A nanobody against acetolactate synthase from Donghicola

The target was a Donghicola protein annotated as acetolactate synthase, and the sequence used may represent only one domain. The site combined a helical stretch, neighbouring strands rich in aromatic residues, and the C-terminal loop.

Target sequence: MSVVRISVFVALFGAATTAAGQEGAPTVPSGLDLSLQEVILENLPDGKVQARYRYLAPDLADAGYDRVAGDFPALCDQYALPELTGQGHDVAHIILSMSDRPVVFGDSDPEAVQFFEAFSVTDATCVWEAF

Starting nanobody: QVQLVESGGGLVQAGGSLRLSCAASGYTSNIRAVGWFRQAPGKEREGVAAMQTAIGSTLYADSVKGRFTISRDKGKNTVYLQMDSLKPEDTATYYCAASDYNNGGGEWDHWGQGTQVTVSS

Backbone model:
Amino acid sequence: MSVVRISVFVALFGAATTAAGQEGAPTVPSGLDLSLQEVILENLPDGKVQARYRYLAPDLADAGYDRVAGDFPALCDQYALPELTGQGHDVAHIILSMSDRPVVFGDSDPEAVQFFEAFSVTDATCVWEAF
Amino acid sequence: QVQLVESGGGLVQAGGSLRLSCAASGYTSNIRAVGWFRQAPGKEREGVAAMQTAIGSTLYADSVKGRFTISRDKGKNTVYLQMDSLKPEDTATYYCAASDYNNGGGEWDHWGQGTQVTVSS
């Protein structure tokens, strides 16, 4: 694991991260430990933004998709979208990912467990993208 | 191994109703979403309705909102599409589909063979 990921994990500090809510470690319905690995922003032709929030979840393989599926809308509505709009972005799409181990964006790791969900933004709300 | 089998298609008059069923069998533990697609002759296949299996979130195409309802019976591994207030432009082959969780989302990995719905004017 890289030094950058250790620094993010240390900044979250301890079992009381749920009480600190807004610092790096989001609180999600599953209770799974998550840390934000990186955010990637892409400007779209119409002046809107697409954002990728890439989370690290070391226990993801044991948790499984069914346990964490509800975490994605919570992350989108409670953390990603508010942060982006607070920064002045007009957000079109938010893509959230979880990985049980660090994976460089654009690389593949066949041993990594990764889950993804995509959302469009409508009326300041994340709407699940199925199509 | 997931197999999807649609049933319930047929001929119906405009304004009528029809309920499609999709029975799933095989290895279904990796399925994150189920949905219905349709394809009219000479057109591309389009999404109609989808449901995220774990939390039940749904999405509908604008052309069917308020008229179509996706639902499921988890105990029977069956997904339904209730189609009300049918219009001639709803005429198509309807396909059940399922999506495995993966790195991209939005991909539909398993498909039924389709059932014909014909709405007469």

Residues are numbered sequentially along each chain, without an antibody numbering scheme. On the target, the helical stretch ran from Tyr65 to Pro73, the strands presented Phe115, Phe116, Glu117 and Trp128, and the loop ended in Ala130 and Phe131. All structures and effects on binding described here were computed, and none should be taken as an experimental result. Each step made one or two mutations in the running best nanobody.

1. Gly105 in CDR3, which only grazed target Phe116, was mutated to Pro. The variant scored far above the starting design and became the running best. The proline lay against target Phe116, Glu117 and Ala118. Its ring probably filled vacant space along the strand, and may also have stiffened the loop.

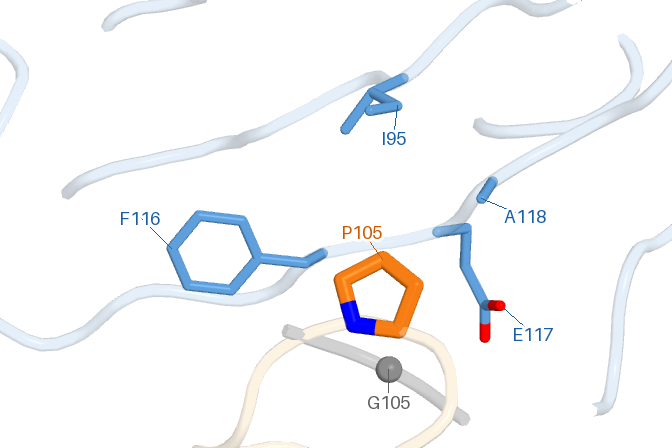
Gly105 to Pro beside target Phe116, Glu117 and Ala118, with the old residue in gray, the new in orange and the target's in blue. In every panel, a dashed line is a polar contact in that particular model; a bond that most other predictions lack is treated as absent in the text.

2. Arg32 to Ile in CDR1 was paired with Tyr101 to Ile in CDR3. Both original residues touched target Tyr65; the arginine also formed a salt bridge with Glu117, and the tyrosine met Phe115. The pair came out behind in the prediction and was dropped. The isoleucines preserved the nonpolar contacts, but the salt bridge vanished, and binder Trp108 lost contact with target Phe131. The missing charge was a likely cause, although neither mutation was tested alone.

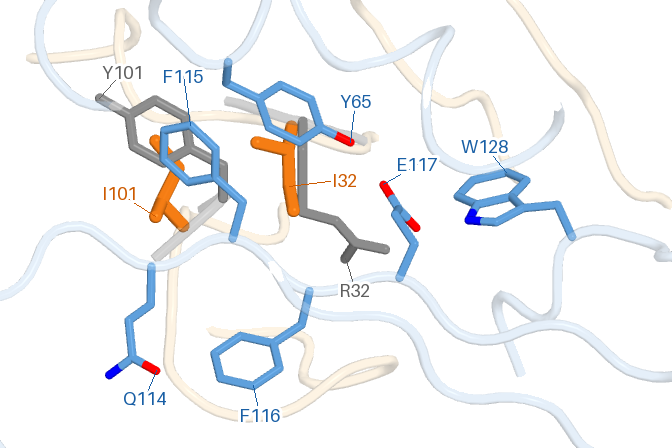
Arg32 to Ile and Tyr101 to Ile, near target Tyr65, Phe115 and Glu117.

3. Gln52 in CDR2, hydrogen-bonded to target Tyr65 and resting on Trp128, was shortened to Asn. This scored above the running best and was kept. Asn52 retained both interactions, while binder Arg32 gained a hydrogen bond to the backbone of target Phe116, and binder Ile55 exchanged contact with target Gly70 for Glu117. The shorter amide may have let its neighbours settle closer to the strand.

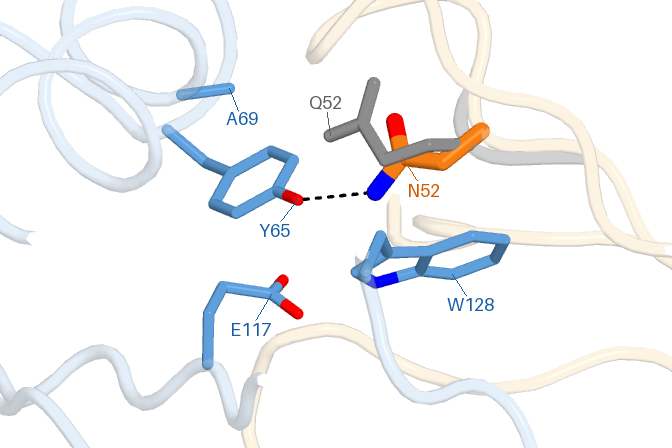
Gln52 to Asn, with target Tyr65 and Trp128.

4. Tyr101 to Phe removed the hydroxyl from a ring lying against target Tyr65 and Phe115. The prediction was essentially unchanged, and tyrosine stayed. Phenylalanine made the same contacts, suggesting that the hydroxyl contributed little.

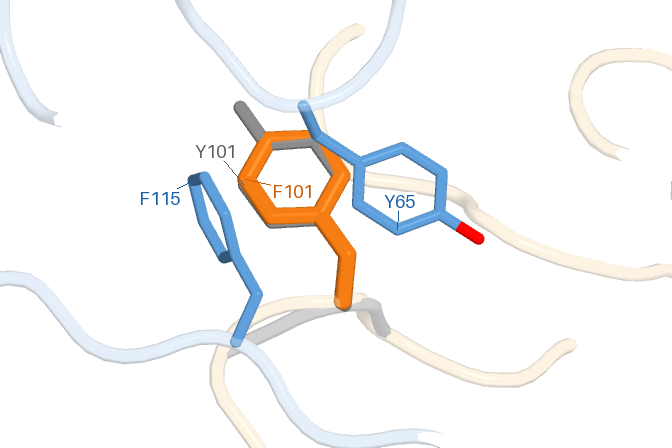
Tyr101 to Phe, beside target Tyr65 and Phe115.

5. Ile55 in CDR2, which spanned target Ala69, Pro73 and Glu117, was mutated to Leu. The isomer scored below the running best and was set aside. Leucine reached Ala69 and Pro73, but neither it nor binder Pro105 touched Glu117, and binder Arg32 lost its backbone hydrogen bond. Moving the branch point apparently spoiled the fit between helix and strand.

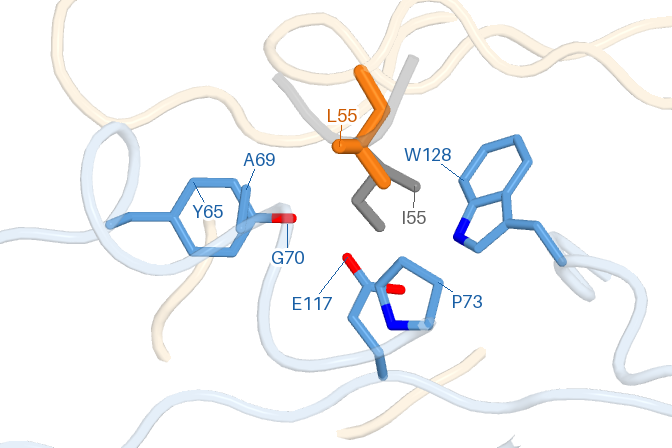
Ile55 to Leu, among target Ala69, Pro73 and Glu117.

6. Asn52 to Val replaced the amide that bonded to target Tyr65 and leaned on Trp128. Valine came out far behind in the prediction, so asparagine remained. The Trp128 contact survived, but the bonds to Tyr65 and the Phe116 backbone were lost, and binder Ile55 shifted from target Pro73 and Glu117 to Gly70. Since Gln and Asn both bonded to Tyr65, a polar group here probably helped position CDR2.

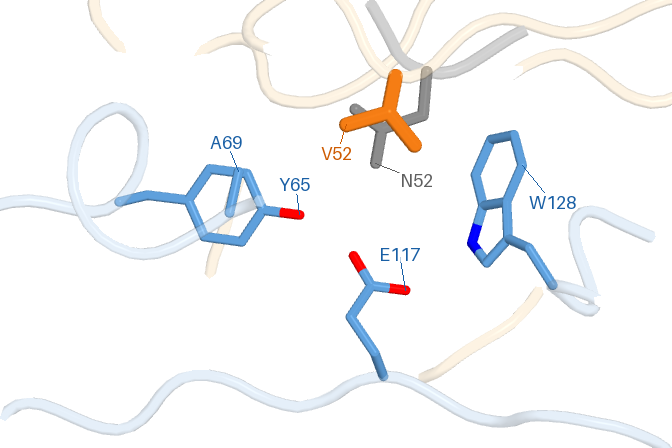
Asn52 to Val, with target Tyr65 and Trp128.

7. Ser57 to Thr in CDR2 accompanied Asn102 to Ser in CDR3. Ser57 had rested on target Trp128, whereas Asn102 only brushed Phe115. The variant scored far below the running best and was discarded. Thr57 still met Trp128, and Ser102 had no lasting contact. Binder Arg32 lost its salt bridge and backbone bond, while binder Tyr101 formed a hydrogen bond to target Glu117. That exchange may have been costly, but could not be assigned to either mutation.

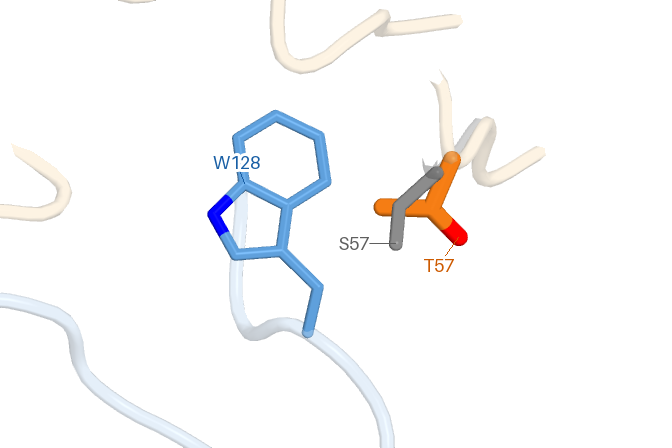
Ser57 to Thr, beside target Trp128.

8. Ala50 in CDR2, set against target Trp128 and Phe131, was enlarged to Leu. The prediction put this far behind, and alanine was retained. The complex could not be modelled reliably, so the new contacts were unknown. There may have been room for little more than a methyl group beside the two rings.

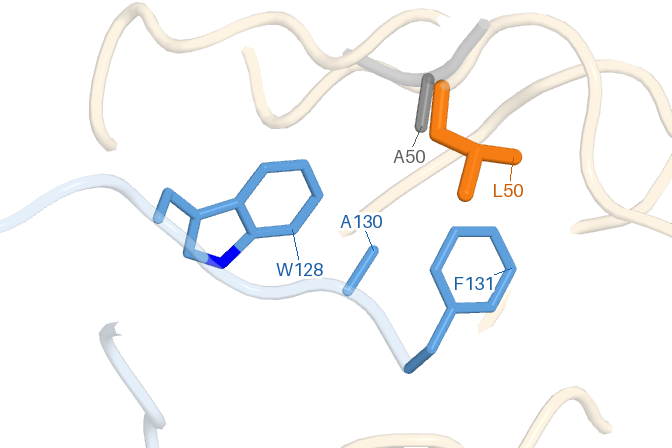
Ala50 to Leu, with target Trp128, Ala130 and Phe131.

9. Tyr101 to Val was combined with Pro105 to Tyr. Tyr101 had touched target Tyr65 and Phe115, and Pro105 had covered Phe116 through Ala118. The combination scored below the running best and was not kept. Val101 held the same partners, whereas Tyr105 traded Phe116 for Ile95, and binder Arg32 lost its bond to Phe116. Removing proline plausibly loosened the fit along the strand, though its effect was not isolated.

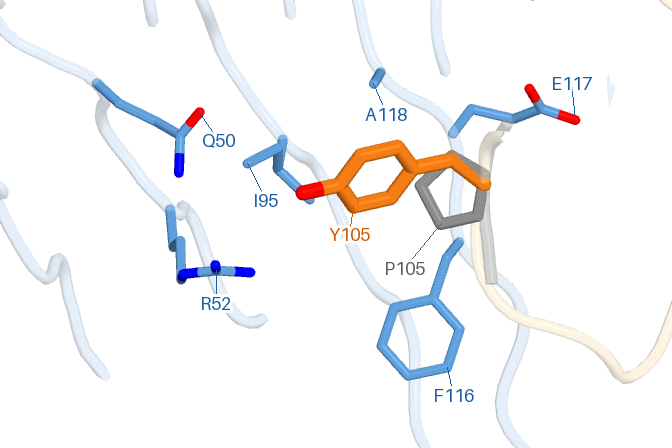
Pro105 to Tyr, near target Ile95, Phe116, Glu117 and Ala118.

10. Arg32, which engaged target Tyr65, the Phe116 backbone and the Glu117 carboxylate, was mutated to Tyr. This came out far behind in the prediction, leaving arginine in place. Only the Tyr65 contact persisted. As in step 2, nonpolar contact seemed a poor substitute for a positive charge facing Glu117.

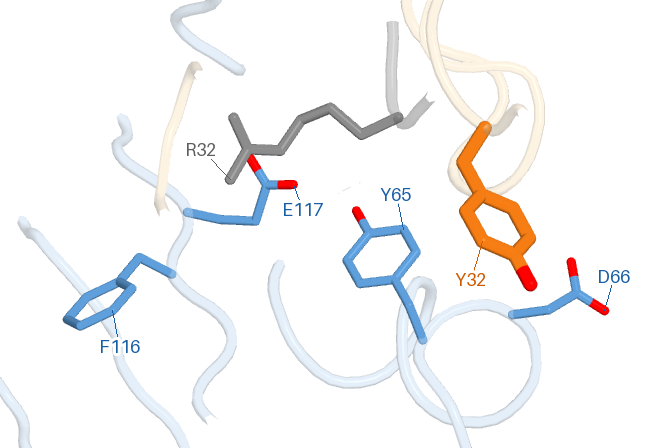
Arg32 to Tyr, with target Tyr65, Phe116 and Glu117.

11. Ile55 to Val trimmed one carbon from the side chain touching target Ala69, Pro73 and Glu117. It scored below the running best and was dropped. Valine reached only Ala69, and binder Arg32 again lost its backbone bond. Together with step 5, this suggested that both length and branching mattered.

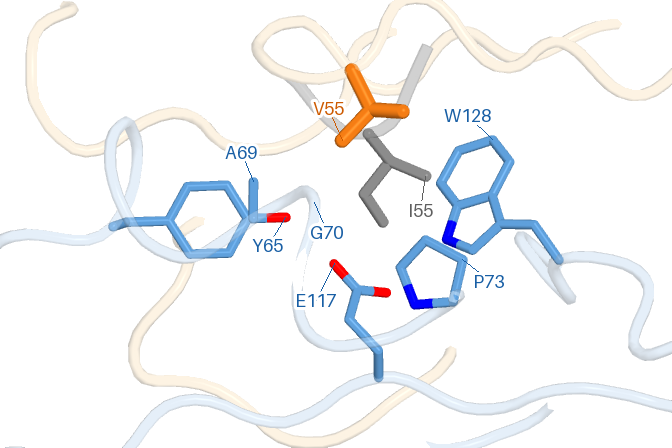
Ile55 to Val, among target Ala69, Pro73 and Glu117.

12. Thr53, a CDR2 residue without a persistent target contact, was mutated to Leu. The two designs scored about level, and threonine stayed. Leucine also found no partner, which probably explained the tolerance. Elsewhere, binder Leu59 gained contact with target Glu129, while binder Arg32 lost its backbone bond and Ile55 parted from target Glu117.

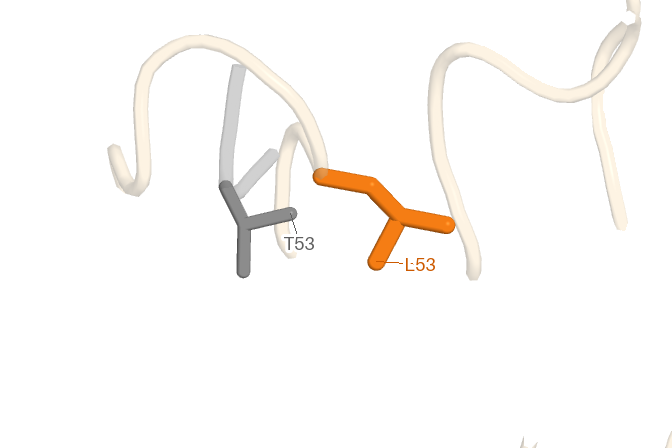
Thr53 to Leu, with no target residue near enough to draw.

13. Ala50 to Tyr and Ala54 to Asp were made together in CDR2. Ala50 had adjoined target Trp128 and Phe131, and Ala54 had skimmed the helix around Asp66. The variant fell far behind in the prediction and was discarded. No dependable model of the complex emerged. Crowding at position 50 would agree with step 8, and repulsion between the new aspartate and target Asp66 was also possible.

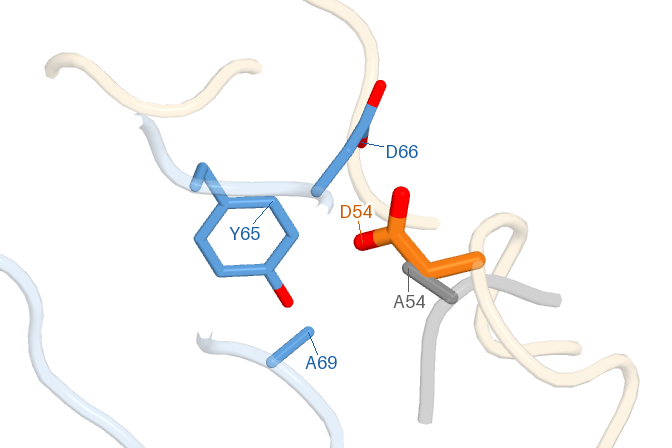
Ala54 to Asp, overlaid on the earlier design's pose, near target Tyr65, Asp66 and Ala69.

14. Ser57 to Val was joined by Tyr101 to Val. The serine had touched target Trp128, and the tyrosine Tyr65 and Phe115. This pair scored above the running best, and both mutations were carried forward. The valines kept those partners and binder Leu59 gained contact with Trp128, although binder Arg32 lost its backbone bond. A more hydrophobic surface against the tryptophan may have helped, but the two contributions could not be separated.

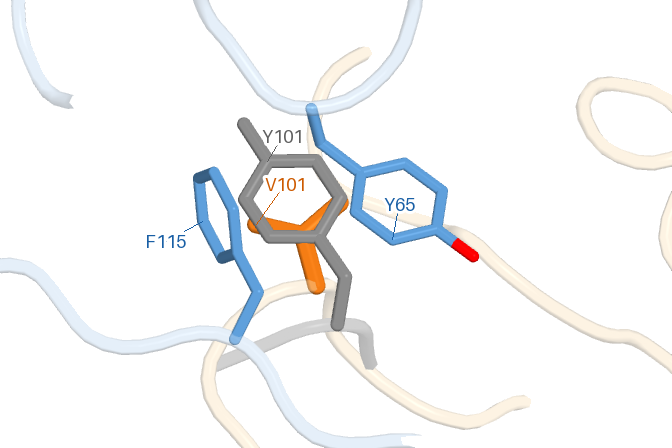
Tyr101 to Val, beside target Tyr65 and Phe115.

15. Arg32 to Lys was paired with Asn103 to Ser in CDR3. Arg32 had touched target Tyr65 and formed the salt bridge with Glu117, while Asn103 made glancing contact with Phe116. The variant came out ahead in the prediction and was kept. Lys32 preserved both interactions and restored the bond to the Phe116 backbone; Ser103 remained peripheral, and binder Trp108 lost contact with target Phe131. Lysine's compact charged group may have suited the site, though a contribution from serine could not be excluded.

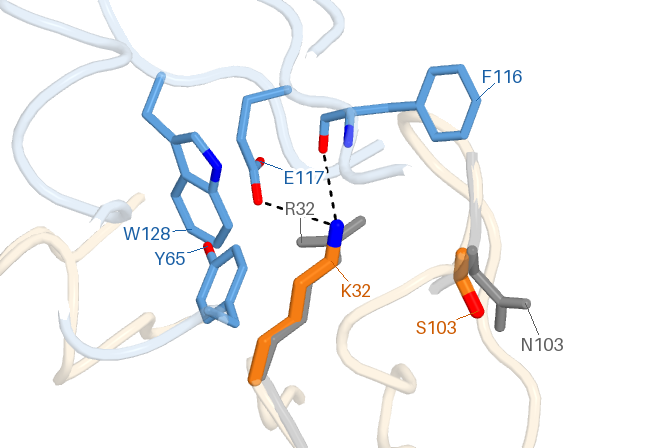
Arg32 to Lys and Asn103 to Ser, with target Tyr65, Phe116 and Glu117.

The best design overall came from step 15 and scored far above the start, with a confidently modelled interface. It carried Arg32 to Lys, Gln52 to Asn, Ser57 to Val, Tyr101 to Val, Asn103 to Ser and Gly105 to Pro.

Final nanobody: QVQLVESGGGLVQAGGSLRLSCAASGYTSNIKAVGWFRQAPGKEREGVAAMNTAIGVTLYADSVKGRFTISRDKGKNTVYLQMDSLKPEDTATYYCAASDVNSGPGEWDHWGQGTQVTVSS

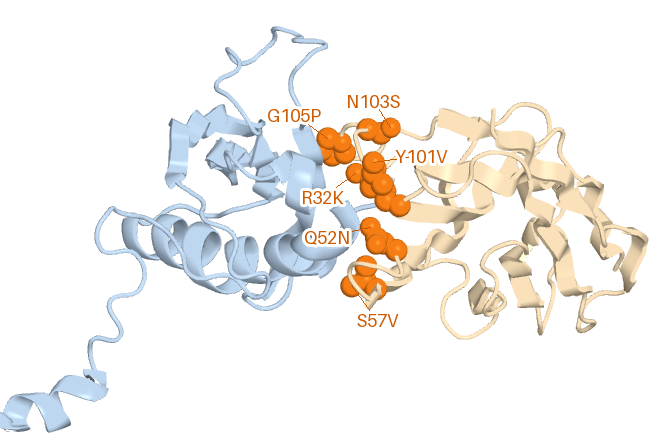
The final complex, with the target in pale blue, the nanobody in pale orange and the mutated side chains as orange spheres.

The predictions favored a binder with two polar anchors amid closely fitted nonpolar contacts. One was a positive charge at position 32, facing target Glu117. The other was an amide at 52, preferably Asn, bonded to target Tyr65. The backbone bond to target Phe116 appeared less important, since one design advanced despite losing it.

Around these anchors, the models favored Pro105 along the target strand and Ile55 between strand and helix. Binder Ala33, Phe37, Ala50, Val57 and Leu59 covered target Trp128 and Phe131, and binder Trp108 bonded to the backbone of target Ala130. Position 101 kept its contacts with either aromatic or aliphatic side chains. The predictions argued against neutralizing position 32, enlarging 50, removing the hydrogen bond at 52, or shortening or rebranching 55.